The target is the bacterial Trp operon repressor.

Target sequence: MEDGWRKELIELFASAKTKVEIKELLSVLLTPKEYEELAKRWQIVKRLIEGVPQREIKKELGASIATVTRGSREIQYGNGTFQKFYKRLEVRQTR

Starting nanobody, numbered sequentially along its chain: QVQLQESGGGLVQPGGSLRLSCAASGSISSIHEMGWYRQDPGKGRELVALISNGGSTAYAGSVKGRFTISRDNAKNTVYLEMSSLKPEDTAVYYCNAAALNSRGNTDFFWGQGTQVTVSS

In silico complex, binder last:
């Protein structure tokens, strides 16, 4: 996959100015299944950050052990991106 | 308890190749994913490659096409074949295993690390 294509995708999403535009981009770029799986990944990450036991996350969301484990790896050993955005969204929603 | 033992690190010239090995022992039946991280001097640990029990792999973008992870289930060993090595690949490489505990959660286990130095 071309490095320039990844950069262009990033610039495409960064050009969106509203939630409506983000919804439009997600809806046209992703199949319904891809969109559902992407949304589910965020739900898994939130529950991991909140301390929900992994077996409950797998049961509730129908997630594989591999998917939950990769989320846990990123939370424990990644660069903090999930925690950053979790906190950012938590602040917005409490308003 | 899972113990991980790395080997195969060393000094190599740019463009060279190395093969890292990580042998797992102890309570190995619950391991469902193994992989490699690396830590550059002055930086945090970076995921390099993962392999699941089913053989599914994932790679960091910076190593894709140059590194290959594989697993020998009979020996409970994972390998990292590193080719076209660059000075930027210089790091301590750590083996990591994800194992399911009795409570249904994943525990992570680390090896001691093996130094890879790419220098002319």
């Amino acid at each position: 996959m071309e490095d320039g294509w990844r950069k262009e995708l990033i610039e495409l999403f960064a050009s969106a100015k509203t939630k409506v535009e983000i919804k439009e981009l997600l809806s046209v770029l992703l199949t319904p299944k891809e969109y559902e799986e992407l949304a589910k990944r965020w739900q898994i990450v939130k529950r991991l950050i909140e301390g929900v036991p992994q077996r409950e996350i797998k049961k509730e969301l129908g997630a594989s052990i591999a998917t939950v484990t990769r989320g846990s790896r990123e939370i424990q050993y990644g660069n903090g991106t999930f925690q950053k955005f979790y906190k950012r969204l938590e602040v917005r929603q409490t308003r | 308890q899972v113990q991980l033992q790395e080997s195969g690190g060393g000094l190599v010239q740019p463009g060279g190749s190395l093969r890292l090995s990580c042998a797992a022992s102890g309570s190995i039946s619950s391991i469902h994913e193994m992989g490699w991280y690396r830590q550059d001097p002055g930086k945090g640990r970076e995921l390099v490659a993962l392999i699941s029990n089913g053989g599914s792999t994932a790679y960091a973008g910076s190593v894709k096409g140059r590194f290959t992870i594989s697993r020998d289930n009979a020996k409970n060993t994972v390998y990292l074949e590193m080719s076209s090595l660059k000075p930027e690949d210089t790091a301590v490489y750590y083996c990591n295993a994800a194992a399911l505990n009795s409570r249904g959660n994943t525990d992570f286990f680390w090896g001691q690390g093996t130094q890879v130095t790419v220098s002319s």

Nothing here rests on measured binding, and all the structures and effects are predictions.

The first variant changes the binder's asparagine 105 to leucine, in CDR3, and predicted affinity falls sharply. Asn105 lies against the target's Gln54 and hydrogen-bonds to its backbone. With leucine there, the nanobody cannot be placed reliably on the target. Leucine is similar in size but has no polar group, so the likely cost is the backbone hydrogen bond. The starting sequence remains the working design.

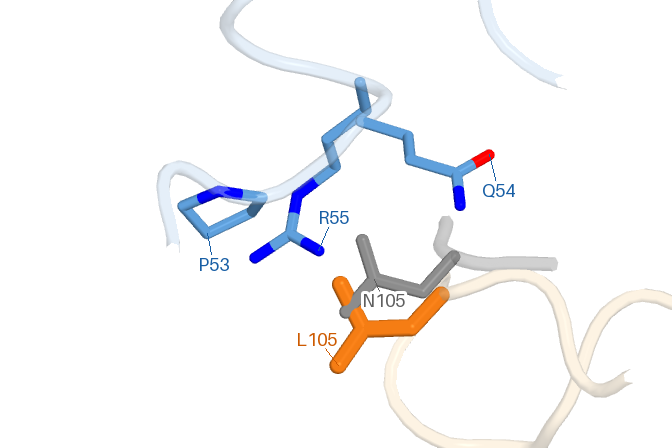
Asparagine 105 to leucine near target Pro53, Gln54 and Arg55, with the old side chain in gray, the new one in orange and target residues in blue. Here and below, any dashes link polar atoms that lie close in one sampled model; the discussion ignores those that don't recur across predictions.

In the same loop, changing arginine 103 to lysine leaves predicted affinity about where it was. Arg103 hydrogen-bonds to the target's Arg55 through its own backbone, whereas Lys103 only grazes that residue. The swap preserves a long, positively charged side chain, and the lost bond seems to matter little. The mutation is not kept.

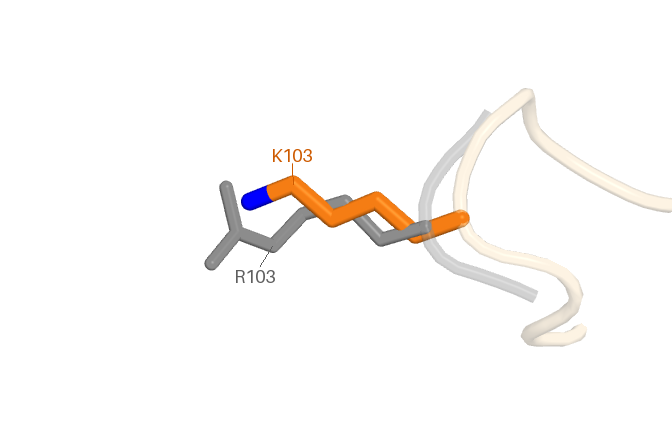
Arginine 103 to lysine, with no target residue near enough to be drawn.

With glutamate 33 to aspartate, in CDR1, the nanobody is expected to be a much weaker binder. Glu33 forms salt bridges with Arg70 and Arg73, which project from the same face of a target helix. Asp33 holds only Arg73. The binder's Leu50 also loses touch with Arg70, and a new backbone hydrogen bond between binder Gly104 and target Arg55 does not compensate. Aspartate has the same charge as glutamate but is one methylene shorter, which suggests that reach matters here as well as charge.

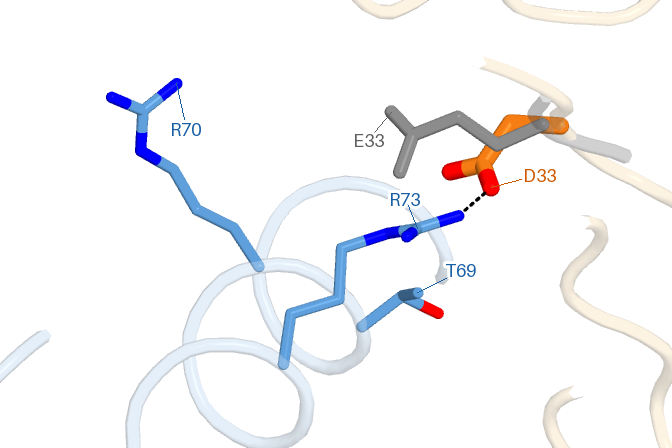
Glutamate 33 to aspartate beside target Thr69, Arg70 and Arg73.

Changing asparagine 105 to aspartate raises predicted affinity. Asp105 still rests against the target's Gln54 and bonds to its backbone, and it adds a hydrogen bond to the backbone of Arg55. These target residues sit at the start of a helix, where backbone NH groups lack their usual partners and a short carboxylate is a natural acceptor. That fit probably outweighs the hydrogen bonds lost elsewhere, from binder His32 to Thr69, from Arg103 to Arg55 and from the Thr106 side chain to Gln54. This variant becomes the working design.

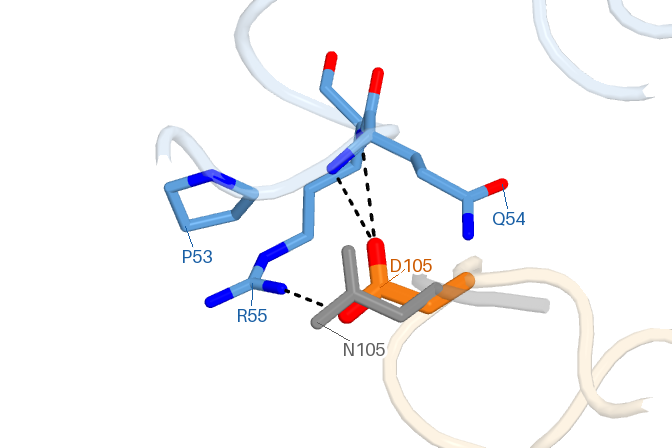
Asparagine 105 to aspartate alongside target Pro53, Gln54 and Arg55.

The next variant combines glutamate 33 to tryptophan with leucine 50 to tryptophan, in CDR2. Predicted affinity falls steeply. In the working design both positions meet the target's Arg70 and Arg73, Glu33 through charge and Leu50 through nonpolar contact, but the variant settles into no dependable arrangement. Tryptophan can stack against arginine, yet here the rings remove the salt bridges and may crowd the site. The damage cannot be divided between the mutations.

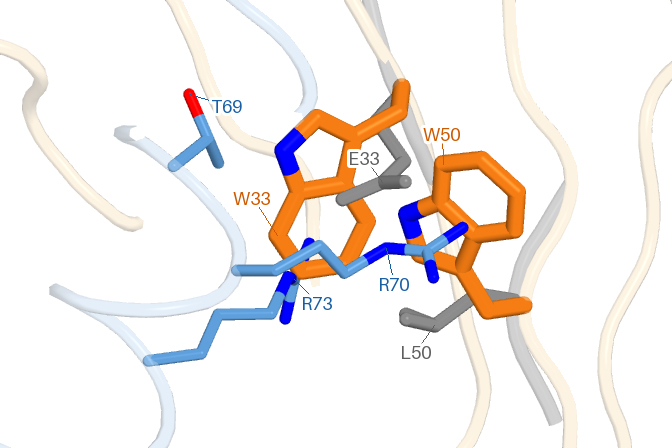
Glutamate 33 to tryptophan and leucine 50 to tryptophan, overlaid on the working design's pose near target Thr69, Arg70 and Arg73.

On its own, glutamate 33 to isoleucine gives what is expected to be a far weaker binder. The salt bridges to target Arg70 and Arg73 become impossible, and the modelled complex is too uncertain to show any replacement. Because nothing else changes, this variant ties the loss to position 33. A branched hydrocarbon apparently cannot stand in for a carboxylate among these positive charges.

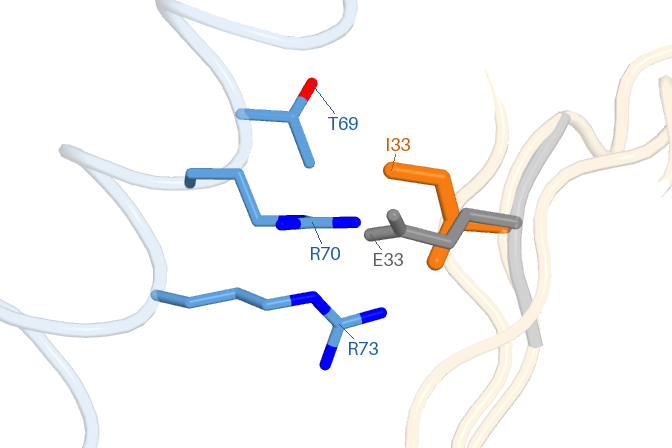
Glutamate 33 to isoleucine, overlaid on the working design's pose with target Thr69, Arg70 and Arg73.

Pairing histidine 32 to methionine with glutamate 33 to leucine also sends predicted affinity far below that of the working design. The binder's His32 had been lying against target Ile65 and Thr69, next to the salt bridges of Glu33, and the variant has no trustworthy binding position. Removing the glutamate could be enough to account for this, so we learn little about methionine at position 32.

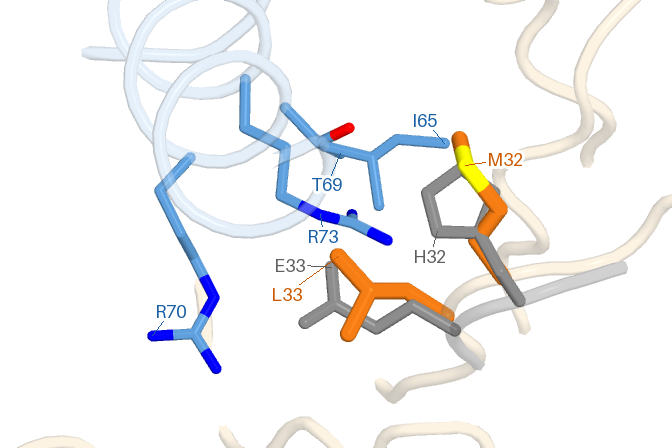
Histidine 32 to methionine and glutamate 33 to leucine, overlaid on the working design's pose by target Ile65, Thr69, Arg70 and Arg73.

Back in CDR3, arginine 103 to glutamate comes together with phenylalanine 108 to glutamate, and a much weaker binder is expected. Arg103 only brushes the target's Arg55 in the working design, while Phe108 covers a broad patch made of Thr69, Ser72, Arg73, Gln76 and Tyr77. After the mutations, no convincing complex emerges. Losing the ring is the likelier cause, though it is not tested alone. Negative charge is evidently not welcome everywhere, even on a surface rich in arginine.

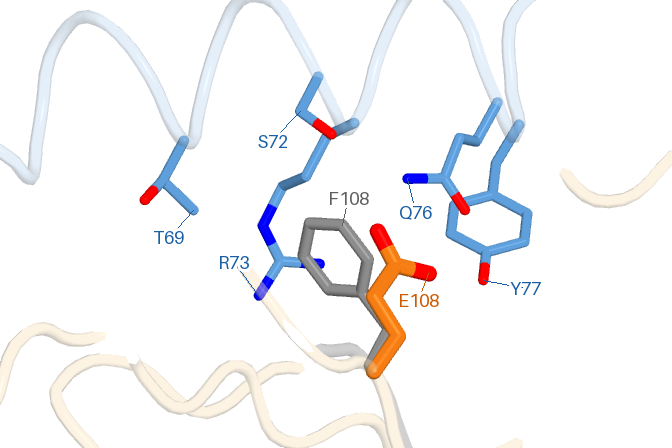
Phenylalanine 108 to glutamate, overlaid on the working design's pose against target Thr69, Ser72, Arg73, Gln76 and Tyr77.

When histidine 32 to glutamate is combined with phenylalanine 108 to leucine, predicted affinity falls a long way. Glu32 makes no lasting contact where histidine met target Ile65 and Thr69, and Leu108 retains only Arg73 from the patch that phenylalanine covered.

The surrounding contacts shift too. Binder Tyr37 trades its hydrogen bond to Arg73 for simple contact and leaves Tyr77, and Leu50 leaves Arg73. The backbones of framework residues Gly44 and Arg45 gain hydrogen bonds to target Asn79 and Tyr77, respectively. Leucine may be too small to replace the flat ring, but the mutation at position 32 could share the blame.

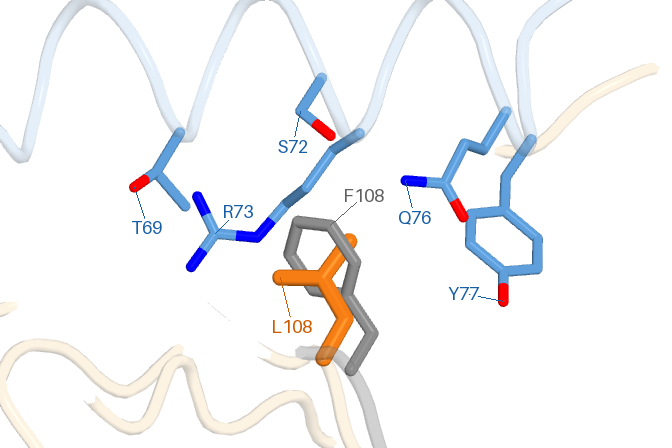
Phenylalanine 108 to leucine facing target Thr69, Ser72, Arg73, Gln76 and Tyr77.

Alanine 58 to aspartate in CDR2, together with threonine 106 to serine in CDR3, yields what is expected to be a stronger binder. The binder's Ala58 hardly reaches target Arg70, whereas Asp58 forms a salt bridge with it. Ser106 preserves threonine's backbone hydrogen bond to Gln54 and its hydrogen bond to Thr69, and now also nestles against Thr69.

In the framework, Tyr37 moves its close contact from Tyr77 to Arg73, and Trp110 loses a hydrogen bond to Tyr77. The backbone bonds from Gly44 and Arg45 appear again, although the previous variant shows that they do not guarantee a gain. The new salt bridge is an attractive explanation, but neither mutation is isolated. Both are carried into the working design.

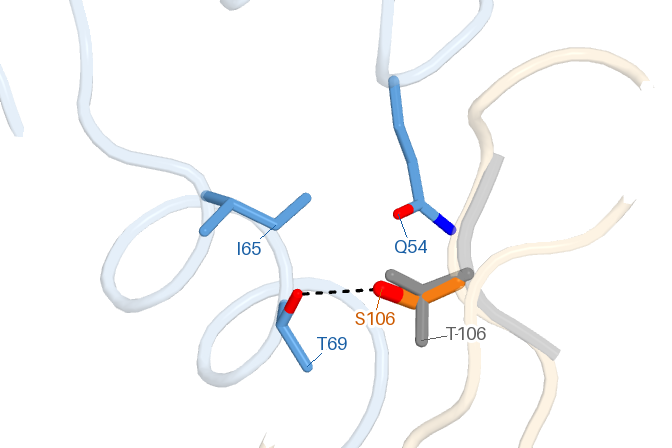
Threonine 106 to serine among target Gln54, Ile65 and Thr69.

Reversing a charge, aspartate 105 to arginine makes predicted affinity fall drastically. In the current working design, Asp105 has a salt bridge to target Arg55 as well as its bonds to the Gln54 and Arg55 backbone and its contact with Gln54. Arg105 gives up all of this and merely leans on Pro53. Its side chain cannot accept those hydrogen bonds and is probably repelled by Arg55.

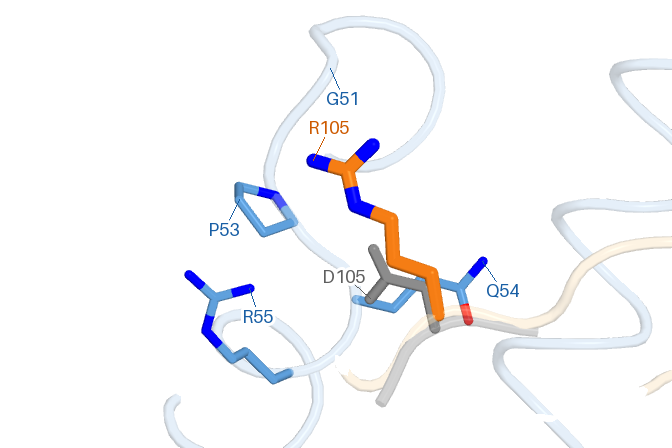
Aspartate 105 to arginine near target Gly51, Pro53, Gln54 and Arg55.

One position along, serine 106 to isoleucine is expected to give a weaker binder. Isoleucine touches more of the target, namely Gln54, Ile65, Val68 and Thr69, but the hydrogen bonds that Ser106 made to Gln54 and Thr69 are gone. Binder His32 regains its bond to Thr69 and Asp105 presses against Arg55, while Tyr37 returns from Arg73 to Tyr77 and the Gly44 and Arg45 backbone bonds disappear. The extra nonpolar contact seems not to repay the lost polar ones.

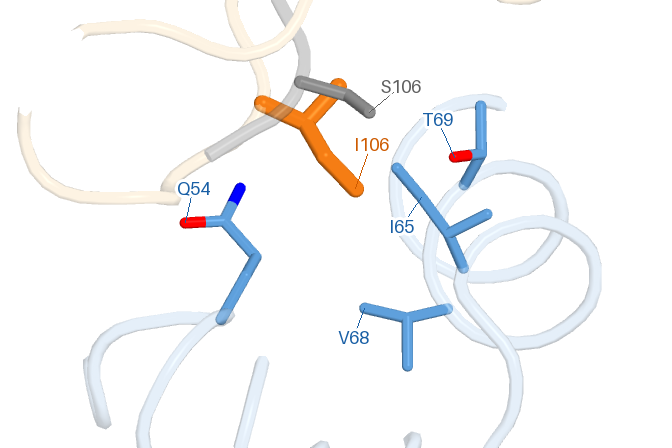
Serine 106 to isoleucine surrounded by target Gln54, Ile65, Val68 and Thr69.

For serine 106 to glycine, the fall in predicted affinity is large. Gly106 makes only glancing contact with target Gln54, with neither of serine's hydrogen bonds, and the neighboring Asp105 no longer sits against Gln54. Glycine offers neither a hydroxyl nor isoleucine's nonpolar surface, and it may also loosen the loop. Taken together, the variants at this position point to a small side chain with a hydroxyl, so Ser106 stays.

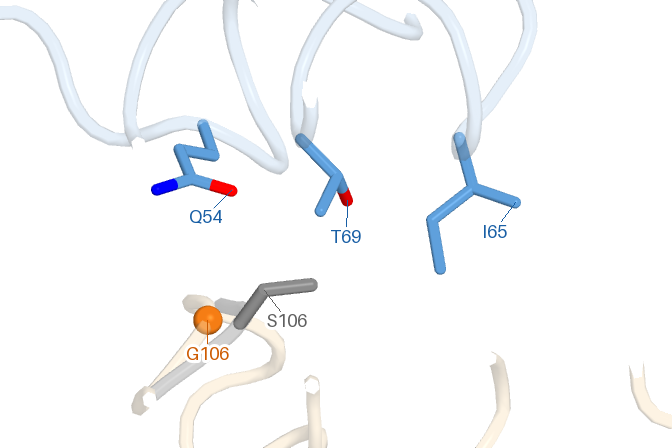
Serine 106 to glycine, shown with target Gln54, Ile65 and Thr69.

Predicted affinity is essentially unchanged by glycine 104 to aspartate. Gly104 just skims the target's Arg55, and Asp104 makes a backbone hydrogen bond to the target's Lys58. The new carboxylate forms no salt bridge with either residue, which may be why it brings no benefit. The working design keeps its glycine.

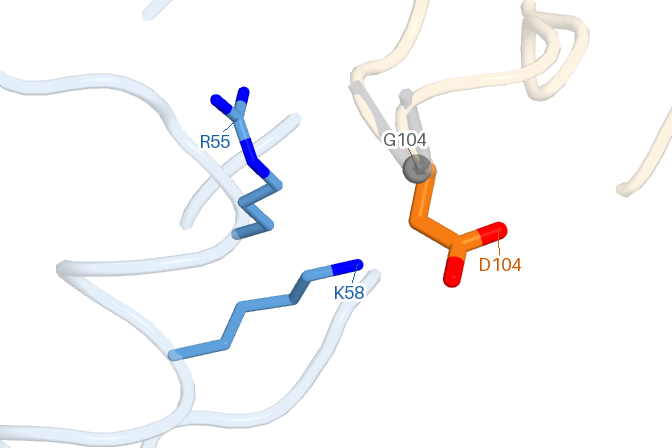
Glycine 104 to aspartate near target Arg55 and Lys58.

A variant carrying histidine 32 to aspartate and aspartate 105 to glutamate is expected to be a considerably weaker binder. Asp32 has no persistent partner where histidine touched target Thr69. Glu105 contacts Pro53 and Gln54 and still bonds to the Gln54 backbone, but it loses both the backbone bond and the salt bridge to Arg55. Binder Ser106 gains a hydrogen bond to Gln54 while losing its close fit against Thr69, and binder Lys86 picks up a salt bridge to target Asp3. Glutamate may be too long for the start of this helix, though the loss of His32 could also contribute.

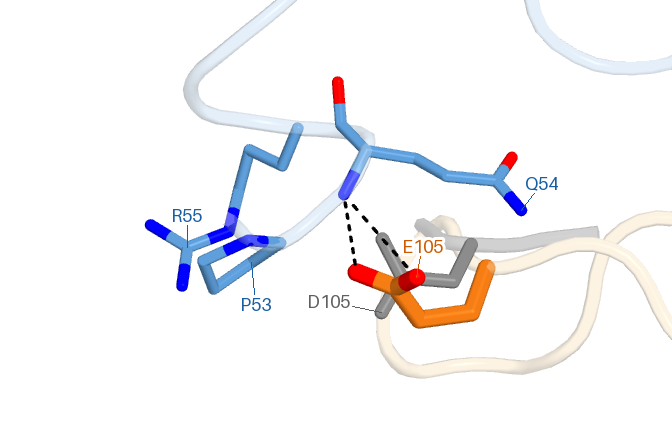
Aspartate 105 to glutamate beside target Pro53, Gln54 and Arg55.

With glutamate 33 to leucine and leucine 50 to valine, predicted affinity falls heavily. Both original residues engage target Arg70 and Arg73, and without them the position of the nanobody is unresolved. Valine's shorter reach may play a part, but the result matches every other replacement of Glu33. Here the binder's Asp58 is available to pair with Arg70, and it does not rescue the variant.

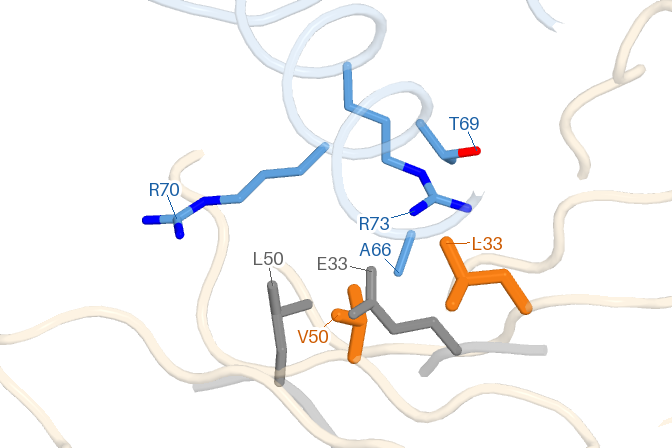
Glutamate 33 to leucine and leucine 50 to valine, overlaid on the working design's pose near target Ala66, Thr69, Arg70 and Arg73.

The best design overall carries alanine 58 to aspartate, asparagine 105 to aspartate and threonine 106 to serine. Its interface is modelled with confidence, and it is expected to be a much stronger binder than the starting nanobody.

Final sequence: QVQLQESGGGLVQPGGSLRLSCAASGSISSIHEMGWYRQDPGKGRELVALISNGGSTDYAGSVKGRFTISRDNAKNTVYLEMSSLKPEDTAVYYCNAAALNSRGDSDFFWGQGTQVTVSS

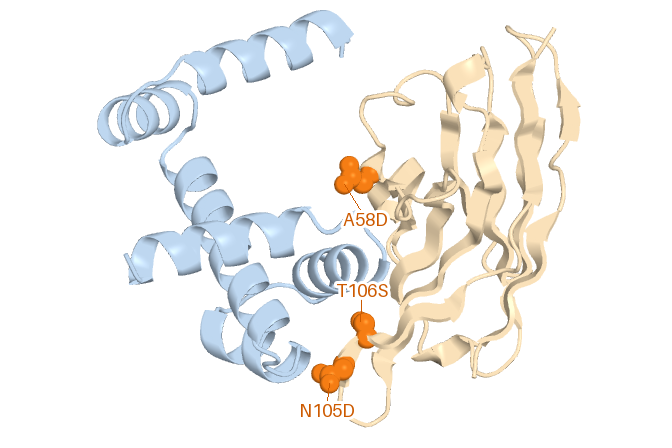
The whole final complex, with the target in pale blue, the binder in pale orange and the side chains that differ from the start as orange spheres.

The predictions favor a binder that meets this target's arginines with well-placed carboxylates. At Arg70 and Arg73, that means glutamate at binder position 33, long enough to reach both. Around it, Leu50 lies against the same arginines, Tyr37 and Asn96 hydrogen-bond to Arg73, and Asp58, which was only introduced alongside Ser106, pairs with Arg70. At the helix that begins with target Gln54 and Arg55, they favor the shorter aspartate at position 105, next to a small hydroxyl side chain at 106 that bonds to Thr69.

The aromatic ring of Phe108, spanning the target from Thr69 to Tyr77, appears worth keeping, as does His32, although both were changed only in combination. Binder positions 103 and 104 tolerate the single mutations tried but gain nothing from them. The predictions argue against shortening or removing the acid at 33, putting a nonpolar or positive side chain at 105, making 106 either bulky and nonpolar or bare, and adding negative charge where it finds no partner.